# Reading an antibody interface on a 4Fe-4S dicluster protein

## The target and its site

The target is a 4Fe-4S dicluster domain protein from Malacoplasma, possibly one domain of a longer chain.

Target sequence: MKTEERLLAVTDQNKCEGCKMCINVCPTNSIRIVNNKSIIDDTCIACGACVNICPKEAIDLKMVITKIDE

The binder is an antibody Fv with a heavy chain (HC) and a light chain (LC).

Starting design: VH: EVQLVESGGGLVQPGGSLRLSCATSGYTYEYYNLHWMRQAPGKGLEWVAGITYADSYASYADSVKGRFTISVDKSKNTLYLQMNSLRAEDTAVYYCARYNYGRRSRKGLRKMVWGQGTLVTVSS VL: DIQMTQSPSSLSASVGDRVTITCRASQDIYDNLNWYQQKPGKAPKLLIYYASTLQSGVPSRFSGSGSGTDYTLTISSLQPEDFATYYCQQAVKYLWTFGAGTKVEIK

Computed backbone of the complex, before any changes:
């Protein structure tokens, strides 16, 4: 198993109110709603569409550690 | 100020190849995505291809898929469009563009910046 | 692909007129709608993004409205420099599409 640092979208759970607008703009379908909050997985391509659309400004791009399939 | 300058257009025969360049200048803190659009003579605007800055994830219009390749050289701040197997219907002015993204509260940022275009003519 | 249907294809108007251009998307685009102005031989100029947000430096006589699939560009009092072709464009998906354009001509 290998890991890498990647720039991905990350939701601030305190700001997100579950409006689902981010799901509809994600080109890679990387976003789900869990407990009325958006969660972005590692298929995200850091395009910024969800950052731009979020009415609560709950989403930012951050460097995270992800798994690489091997 | 952000500016984009296209180059590499010209006359080429059907089946030929051309590489377009788009030199970008000006920096912002916010991340951005880069795009190529085109406009055939007397016609409307058409999106051709886009690439994410962060992952270099490329997408293409169906009309160019398999023939065109978008790429970016981050060290030179230059966007490229490699066009192969050119057809008469690819004749157009090609524009590069930068789409700036960030939080809605960011003010004063030019959301979309276009270059001035470069003409590609595909003709026998 | 999201199809953008723009109407009318052309219109004639006089200086001072109120002009309305409409754009309909084939599916919900969640306000991810840009409006551009283009004059012959020039690159398009962004007027409005996110359906109703005026780009810095654009005169306040331009406004955008709408939601869902139906969007409108309004010029409240047409000026001589506003005779141009106008395009809508969806930016909801990475694969962007444009309307066919509306040519605004002097009457």
């Amino acid at each position: 198993m290998k890991t890498e640092e990647r720039l991905l979208a990350v939701t601030d759970q305190n700001k997100c109110e579950g409006c689902k607008m981010c799901i509809n703009v994600c080109p890679t379908n990387s976003i789900r709603i869990v407990n009325n909050k958006s969660i972005i997985d590692d298929t995200c391509i850091a395009c910024g569409a969800c950052v731009n659309i979020c009415p609560k400004e709950a989403i930012d791009l951050k460097m995270v550690i992800t798994k690489i399939d091997e | 100020e952000v500016q984009l300058v296209e180059s590499g257009g010209g006359l080429v025969q059907p089946g030929g190849s051309l590489r377009l360049s788009c030199a970008t200048s000006g920096y912002t803190y916010e991340y951005y995505n880069l795009h190529w659009m085109r406009q055939a003579p007397g016609k409307g605007l058409e999106w051709v291809a886009g690439i994410t800055y962060a992952d270099s994830y490329a997408s293409y219009a169906d009309s160019v898929k398999g023939r065109f390749t978008i790429s970016v050289d981050k060290s030179k701040n230059t966007l490229y469009l490699q066009m192969n197997s050119l057809r008469a219907e690819d004749t157009a002015v090609y524009y590069c563009a930068r789409y700036n993204y960030g939080r809605r509260s960011r003010k004063g940022l030019r959301k979309m910046v276009w270059g001035q275009g470069t003409l590609v003519t595909v003709s026998s | 692909d999201i199809q953008m249907t723009q109407s009318p294809s052309s219109l004639s108007a006089s200086v001072g007129d109120r002009v309305t251009i409409t754009c309909r998307a084939s599916q919900d685009i969640y306000d991810n709608l840009n409006w551009y102005q283009q004059k012959p031989g020039k690159a398009p100029k962004l007027l409005i993004y996110y359906a109703s947000t005026l780009q810095s430096g654009v005169p306040s006589r331009f406004s955008g409205s709408g939601s869902g699939t139906d969007y409108t560009l309004t010029i409240s009092s047409l000026q001589p420099e506003d005779f141009a072709t106008y395009y809508c464009q969806q930016a909801v998906k990475y694969l962007w599409t444009f309307g066919a354009g509306t040519k605004v001509e002097i009457k």

Numbering is sequential along each chain, and residues without an HC or LC label belong to the target. The site includes strand residues Arg6 to Leu8 and Ile59 to Leu61, a loop from Cys44 to Gly48, and helical positions such as Asn24, Val25, Asn52 and Ile53.

All structures here are computed, and every verdict on binding is a prediction drawn from them, with nothing measured. Each candidate is built on the best design so far and compared with it.

## The Cys47 loop and the helical face

For HC Asn33Tyr, the model expects binding to fall. The asparagine, in CDR-H1, lies against Cys47 and hydrogen-bonds to its backbone. With tyrosine there is no reliable docked structure to inspect, but a large ring plausibly cannot fit where a short amide reaches the main chain. Asparagine stays.

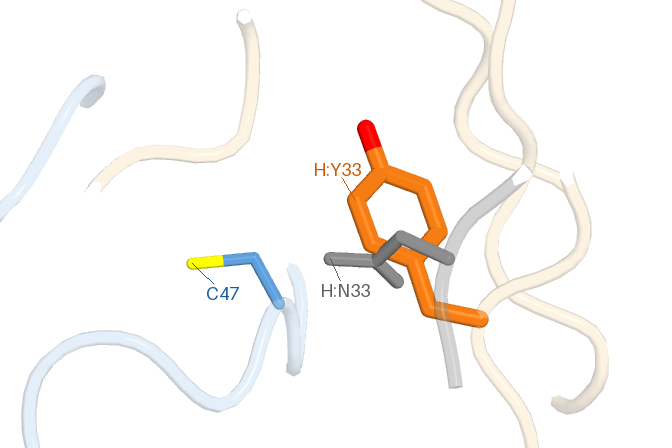
HC Asn33Tyr beside Cys47, with the old side chain in gray, the new one in orange and target residues in blue. Only one of the repeated predictions is pictured each time, with dashes for its possible hydrogen bonds; a bond that most other predictions lack is treated as absent in the text.

The next candidate combines HC Asp55Gly, LC Lys93Arg and LC Leu95Asp, and its computed binding is essentially unaltered. Glycine gives up the aspartate's salt bridge with Arg6 and its contact with Ile45. In CDR-L3, arginine hydrogen-bonds to the backbone of Asn24, which lysine only grazed, while LC position 95 makes no lasting contact either way. A loss and a gain may be cancelling, and none of the substitutions is kept.

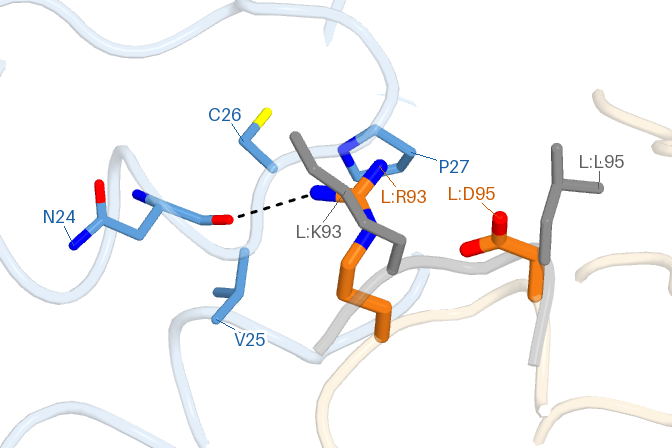
LC Lys93Arg and LC Leu95Asp with target residues Asn24, Val25, Cys26 and Pro27.

LC Asn32Val seems, in the prediction, not to matter for binding. This CDR-L1 asparagine only brushes Val25, Asn52 and Ile53, whereas valine rests against Ile53. Meanwhile HC Tyr101 gains contact with Ala49 and Asn52 but leaves Leu61. The contacts are rearranged without evident benefit, and valine is not adopted.

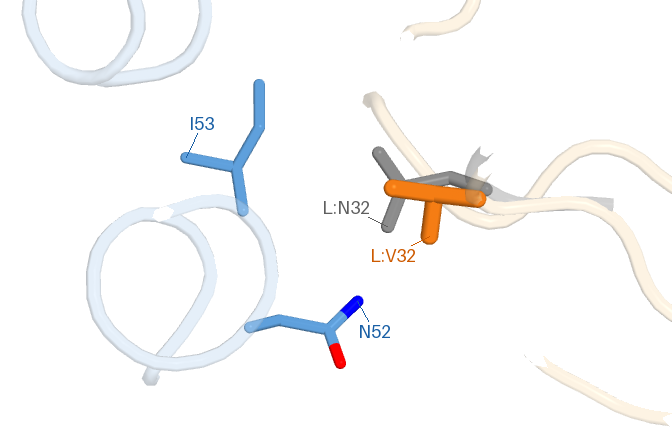
LC Asn32Val near Asn52 and Ile53, with the old binder superimposed on the new pose.

## The Leu61 strand and its surroundings

With HC Tyr31Arg included, the binder is predicted to outbind the best design so far. Tyrosine lies against Leu7 and Leu61. Arginine retains the Leu61 contact, hydrogen-bonds to that residue's backbone and forms a salt bridge with Asp60. A long aliphatic stem with a charged tip suits this pairing of a leucine and an acid, which probably explains the gain. HC Thr52 also picks up Ala46 and a hydrogen bond to the Ile45 backbone, and LC Tyr30 reaches Val25. The substitution is carried forward.

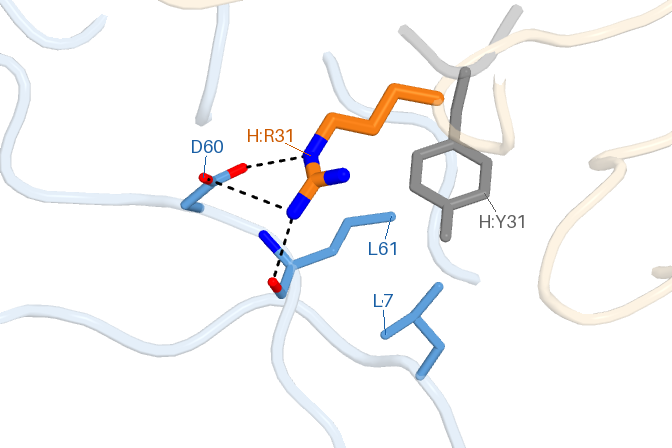
HC Tyr31Arg with target residues Leu7, Asp60 and Leu61.

A candidate carrying HC Asn33Ile, HC Tyr101Ala and LC Tyr30Leu is expected to bind far less tightly than the best design so far. No dependable pose emerges, so only the original contacts can guide us. HC Asn33 bonds to the Cys47 backbone, which an isoleucine side chain cannot do. HC Tyr101, in CDR-H3, covers Cys47, Gly48, Val51 and Leu61 and bonds to the Ala46 backbone, a span far beyond alanine. LC Tyr30 touches Met21, Val25 and Ile53 and hydrogen-bonds to Asn24. The blame cannot be divided, and all three substitutions are dropped.

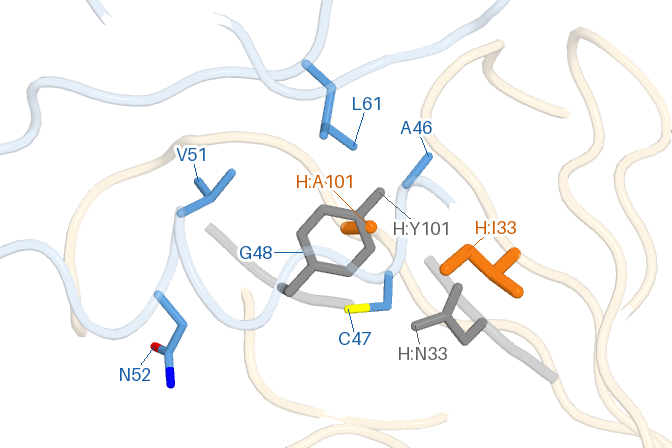
HC Tyr101Ala and HC Asn33Ile with Ala46, Cys47, Gly48, Val51, Asn52 and Leu61.

For LC Lys93Arg on its own, the model expects binding to fall sharply. Lysine now sits against Val25, and the arginine variant has no trustworthy pose. The same substitution appeared earlier in a neutral combination, before HC Arg31 was present, so its effect may depend on context. The contacts do not explain so large a loss. Lysine is retained.

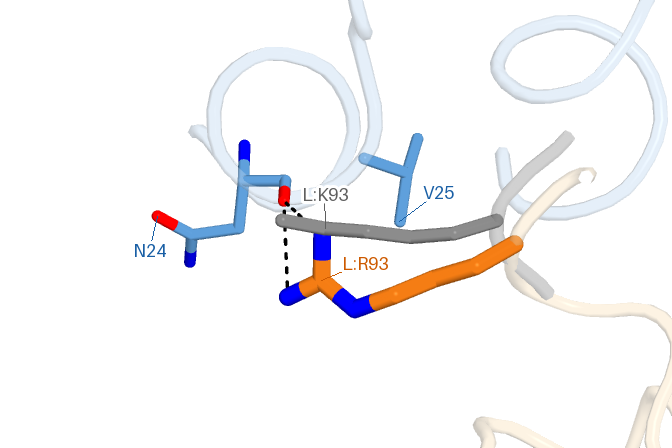
LC Lys93Arg beside Asn24 and Val25.

For HC Arg31Asn together with LC Tyr30Phe and LC Lys93His, the computation gives weaker binding. The short asparagine loses arginine's hold on Asp60 and Leu61. Phenylalanine keeps Met21 and Ile53 but loses Val25 and, lacking a hydroxyl, the bond to Asn24. Histidine still touches Val25. Elsewhere, HC Thr52 and HC Tyr101 loosen their grip on the Cys47 loop, while new contacts form with Asn52 and Pro27. Removing the arginine is a likely cause, though it is not isolated here. The set is discarded.

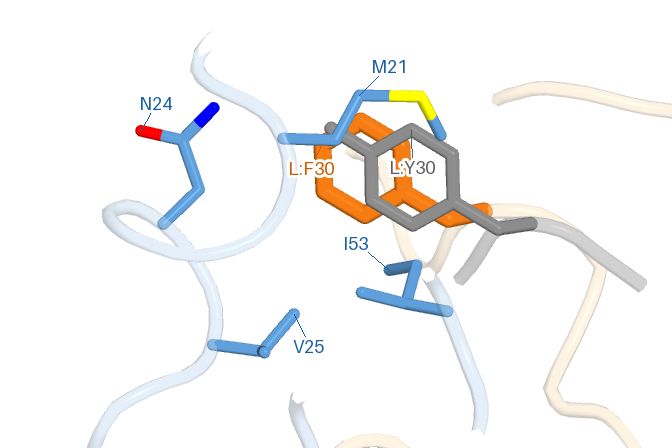
LC Tyr30Phe with Met21, Asn24, Val25 and Ile53.

HC Ala54Tyr appears in the model to hurt binding. Alanine, in CDR-H2, touches Leu7, and tyrosine extends this contact to Met63. However, HC Thr52 loses Ala46 and its bond to the Ile45 backbone, and HC Tyr101 loses its bond to the Ala46 backbone. The ring may be nudging its neighbors off the loop, showing how a local gain can cost more elsewhere. Alanine stays.

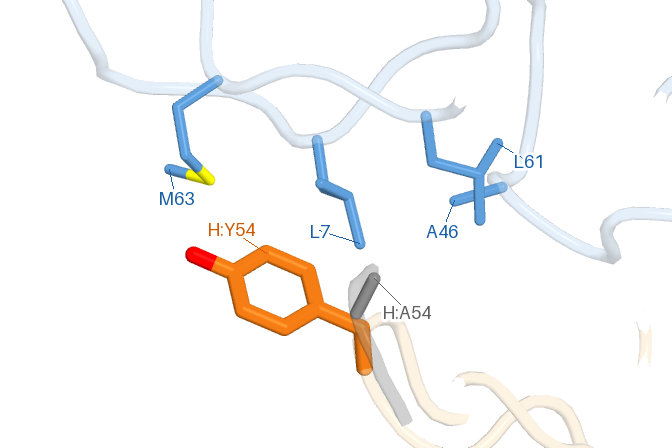
HC Ala54Tyr with Leu7, Ala46, Leu61 and Met63.

## Around Asn52 and Glu57

With LC Asn32Phe, the binder should outbind the best design so far, according to the prediction. Asparagine hardly reaches Asn52 and Ile53, but phenylalanine lies against both. Since valine reached only Ile53 and made no difference, nonpolar character alone seems insufficient, and the ring's larger surface probably matters. Phenylalanine is carried forward.

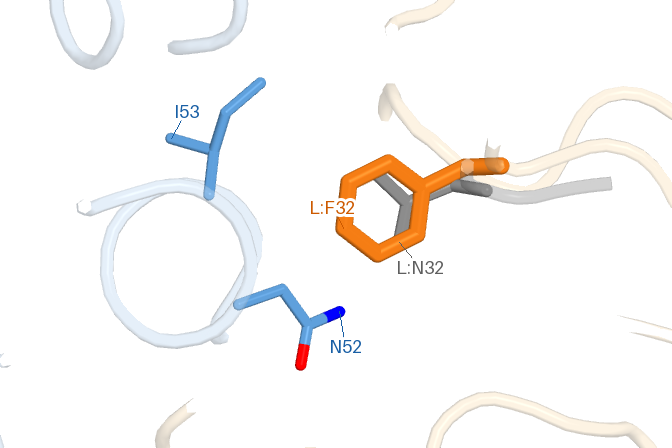
LC Asn32Phe beside Asn52 and Ile53.

Taken alone, the HC Arg103Trp variant may well bind as tightly as the best design so far, by the model's estimate. Arginine touches Glu57 but sits near the like charge of Lys15. Tryptophan removes that pairing, contacts Glu57 and Asp60, and hydrogen-bonds to the Ile59 backbone, while HC Arg104 trades Pro55 for Ile53. Losing a positive charge near acidic residues may offset the gains. Arginine remains.

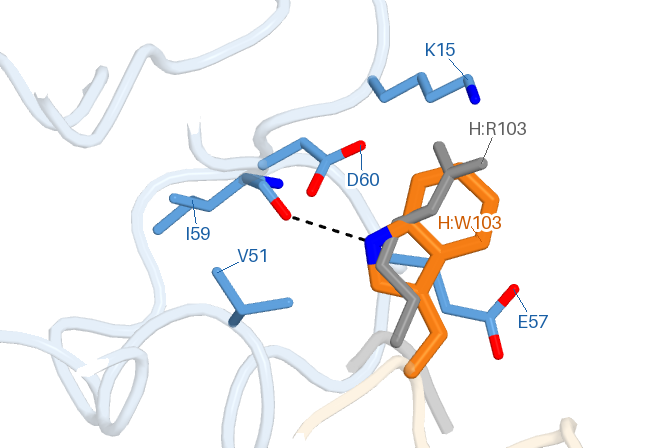
HC Arg103Trp with Lys15, Val51, Glu57, Ile59 and Asp60.

For HC Tyr99Ser, the model expects a steep fall in binding. Tyrosine hydrogen-bonds to Asn52. Serine also carries a hydroxyl, but on a much shorter side chain, and makes no stable contact. HC Arg31 no longer packs against Leu61, nor HC Arg104 against Pro55, which suggests that the ring also supports the surrounding loops. Tyrosine is kept.

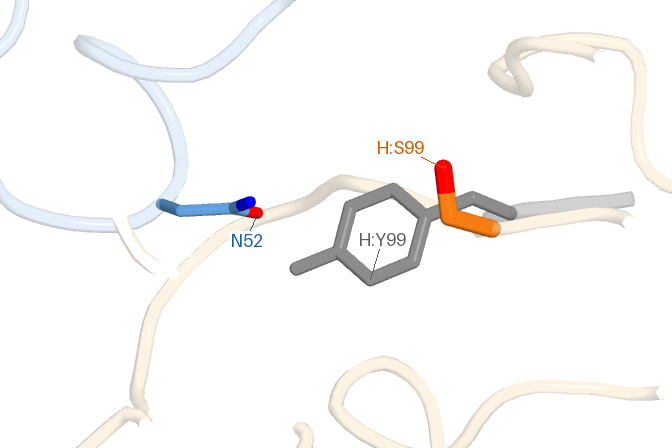
HC Tyr99Ser and the target's Asn52.

## From CDR-H2 across to the light chain

For HC Asp55Gln, HC Tyr101Phe and LC Trp96Thr together, the computed result is tighter binding. Glutamine exchanges the salt bridge with Arg6 for a hydrogen bond, bonds to the Leu7 backbone, and nestles against Arg6, Leu8 and Ala46 as well as Ile45. Phenylalanine gives up the bond to the Ala46 backbone but still covers Cys47, Gly48, Val51 and Leu61, so the hydroxyl looks dispensable here. LC position 96 has no persistent target contact before or after, and LC Val92 slips off Val25. Glutamine's wider reach is an attractive explanation, but the credit belongs to the set, and all three go forward.

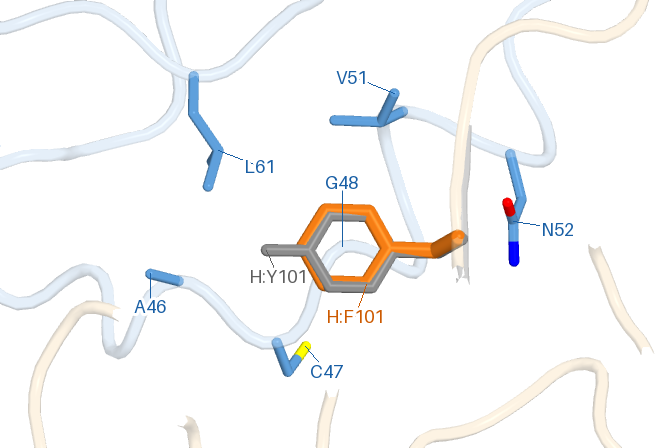
HC Tyr101Phe with Ala46, Cys47, Gly48, Val51, Asn52 and Leu61.

The combination of HC Tyr57Ile, HC Ser105Arg and LC Val92Leu seems to weaken predicted binding. Isoleucine preserves tyrosine's contact with Ile45, and leucine settles against Val25 and Ile53, which valine only skimmed. Arginine, however, loses serine's hydrogen bonding with Glu57, including the main-chain link, and forms no salt bridge with that acid. HC Gln55 also leaves its packing against Arg6 and Leu8. New hydrogen bonds elsewhere, to Cys44, Asn52 and Asn24, apparently do not compensate. None of these substitutions is retained.

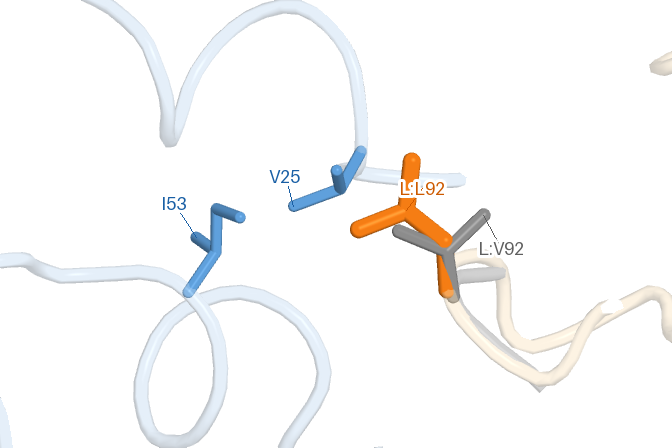
LC Val92Leu beside Val25 and Ile53.

With LC Tyr30Val, predicted binding closely tracks the best design so far. By now tyrosine contacts only Met21 and Ile53, and valine reaches both, although LC Tyr94 loses Ile45. A smaller nonpolar group seems adequate in this background but offers no advantage, so tyrosine stays.

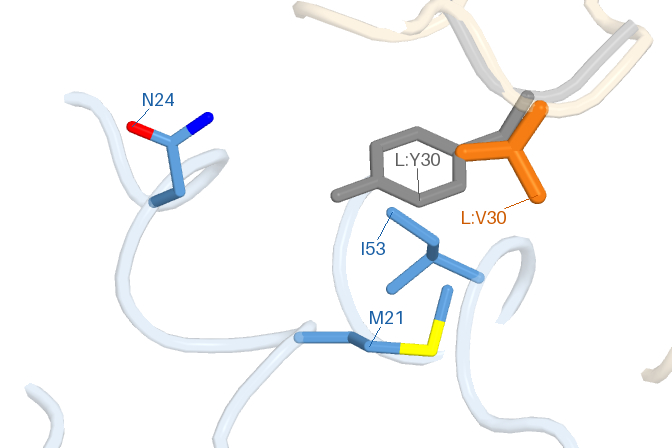
LC Tyr30Val with Met21, Asn24 and Ile53.

A candidate with HC Tyr57Phe, HC Gly102Ala and HC Arg110Ile is modelled as binding about as tightly as the best design so far. Phenylalanine still touches Ile45, alanine keeps glycine's main-chain hydrogen bond to Asn52, and isoleucine rests on Asn52 as arginine did. These contacts do not seem to require the original side chains, and the substitutions are not adopted.

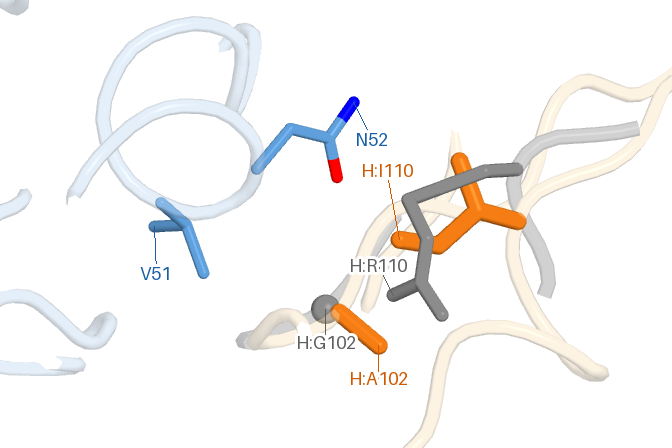
HC Gly102Ala and HC Arg110Ile near Val51 and Asn52.

## The whole interface

The best design overall carries HC Tyr31Arg, HC Asp55Gln, HC Tyr101Phe, LC Asn32Phe and LC Trp96Thr. It is predicted to bind far better than the starting design, with a confidently modelled interface.

Final design: VH: EVQLVESGGGLVQPGGSLRLSCATSGYTYERYNLHWMRQAPGKGLEWVAGITYAQSYASYADSVKGRFTISVDKSKNTLYLQMNSLRAEDTAVYYCARYNFGRRSRKGLRKMVWGQGTLVTVSS VL: DIQMTQSPSSLSASVGDRVTITCRASQDIYDFLNWYQQKPGKAPKLLIYYASTLQSGVPSRFSGSGSGTDYTLTISSLQPEDFATYYCQQAVKYLTTFGAGTKVEIK

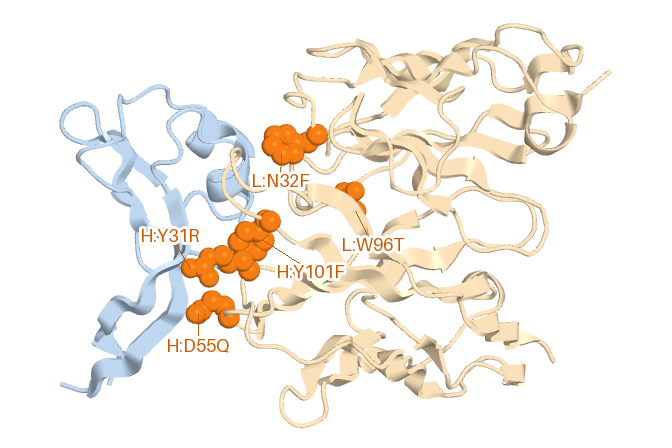
The final complex, with the target in pale blue, the binder in pale orange and side chains that differ from the start as orange spheres.

The predictions favor a long, positive side chain at HC 31 for Asp60 and Leu61, an aromatic ring at LC 32 against Asn52 and Ile53, and tyrosine at HC 99 reaching Asn52. Around the Cys47 loop they favor asparagine at HC 33 and a small residue at HC 54, with HC Thr52 left in contact. With less certainty, because these positions changed only in groups, they favor glutamine at HC 55, a ring at HC 101 and serine at HC 105 beside Glu57.

LC 30 and HC 103 look more tolerant, as do HC 57, 102 and 110 for the substitutions tried together. The predictions argue against bulky rings at HC 33 or 54, shortening HC 99, and arginine alone at LC 93. They favor added contact where it leaves the existing hold on the Cys47 loop and Asn52 largely intact.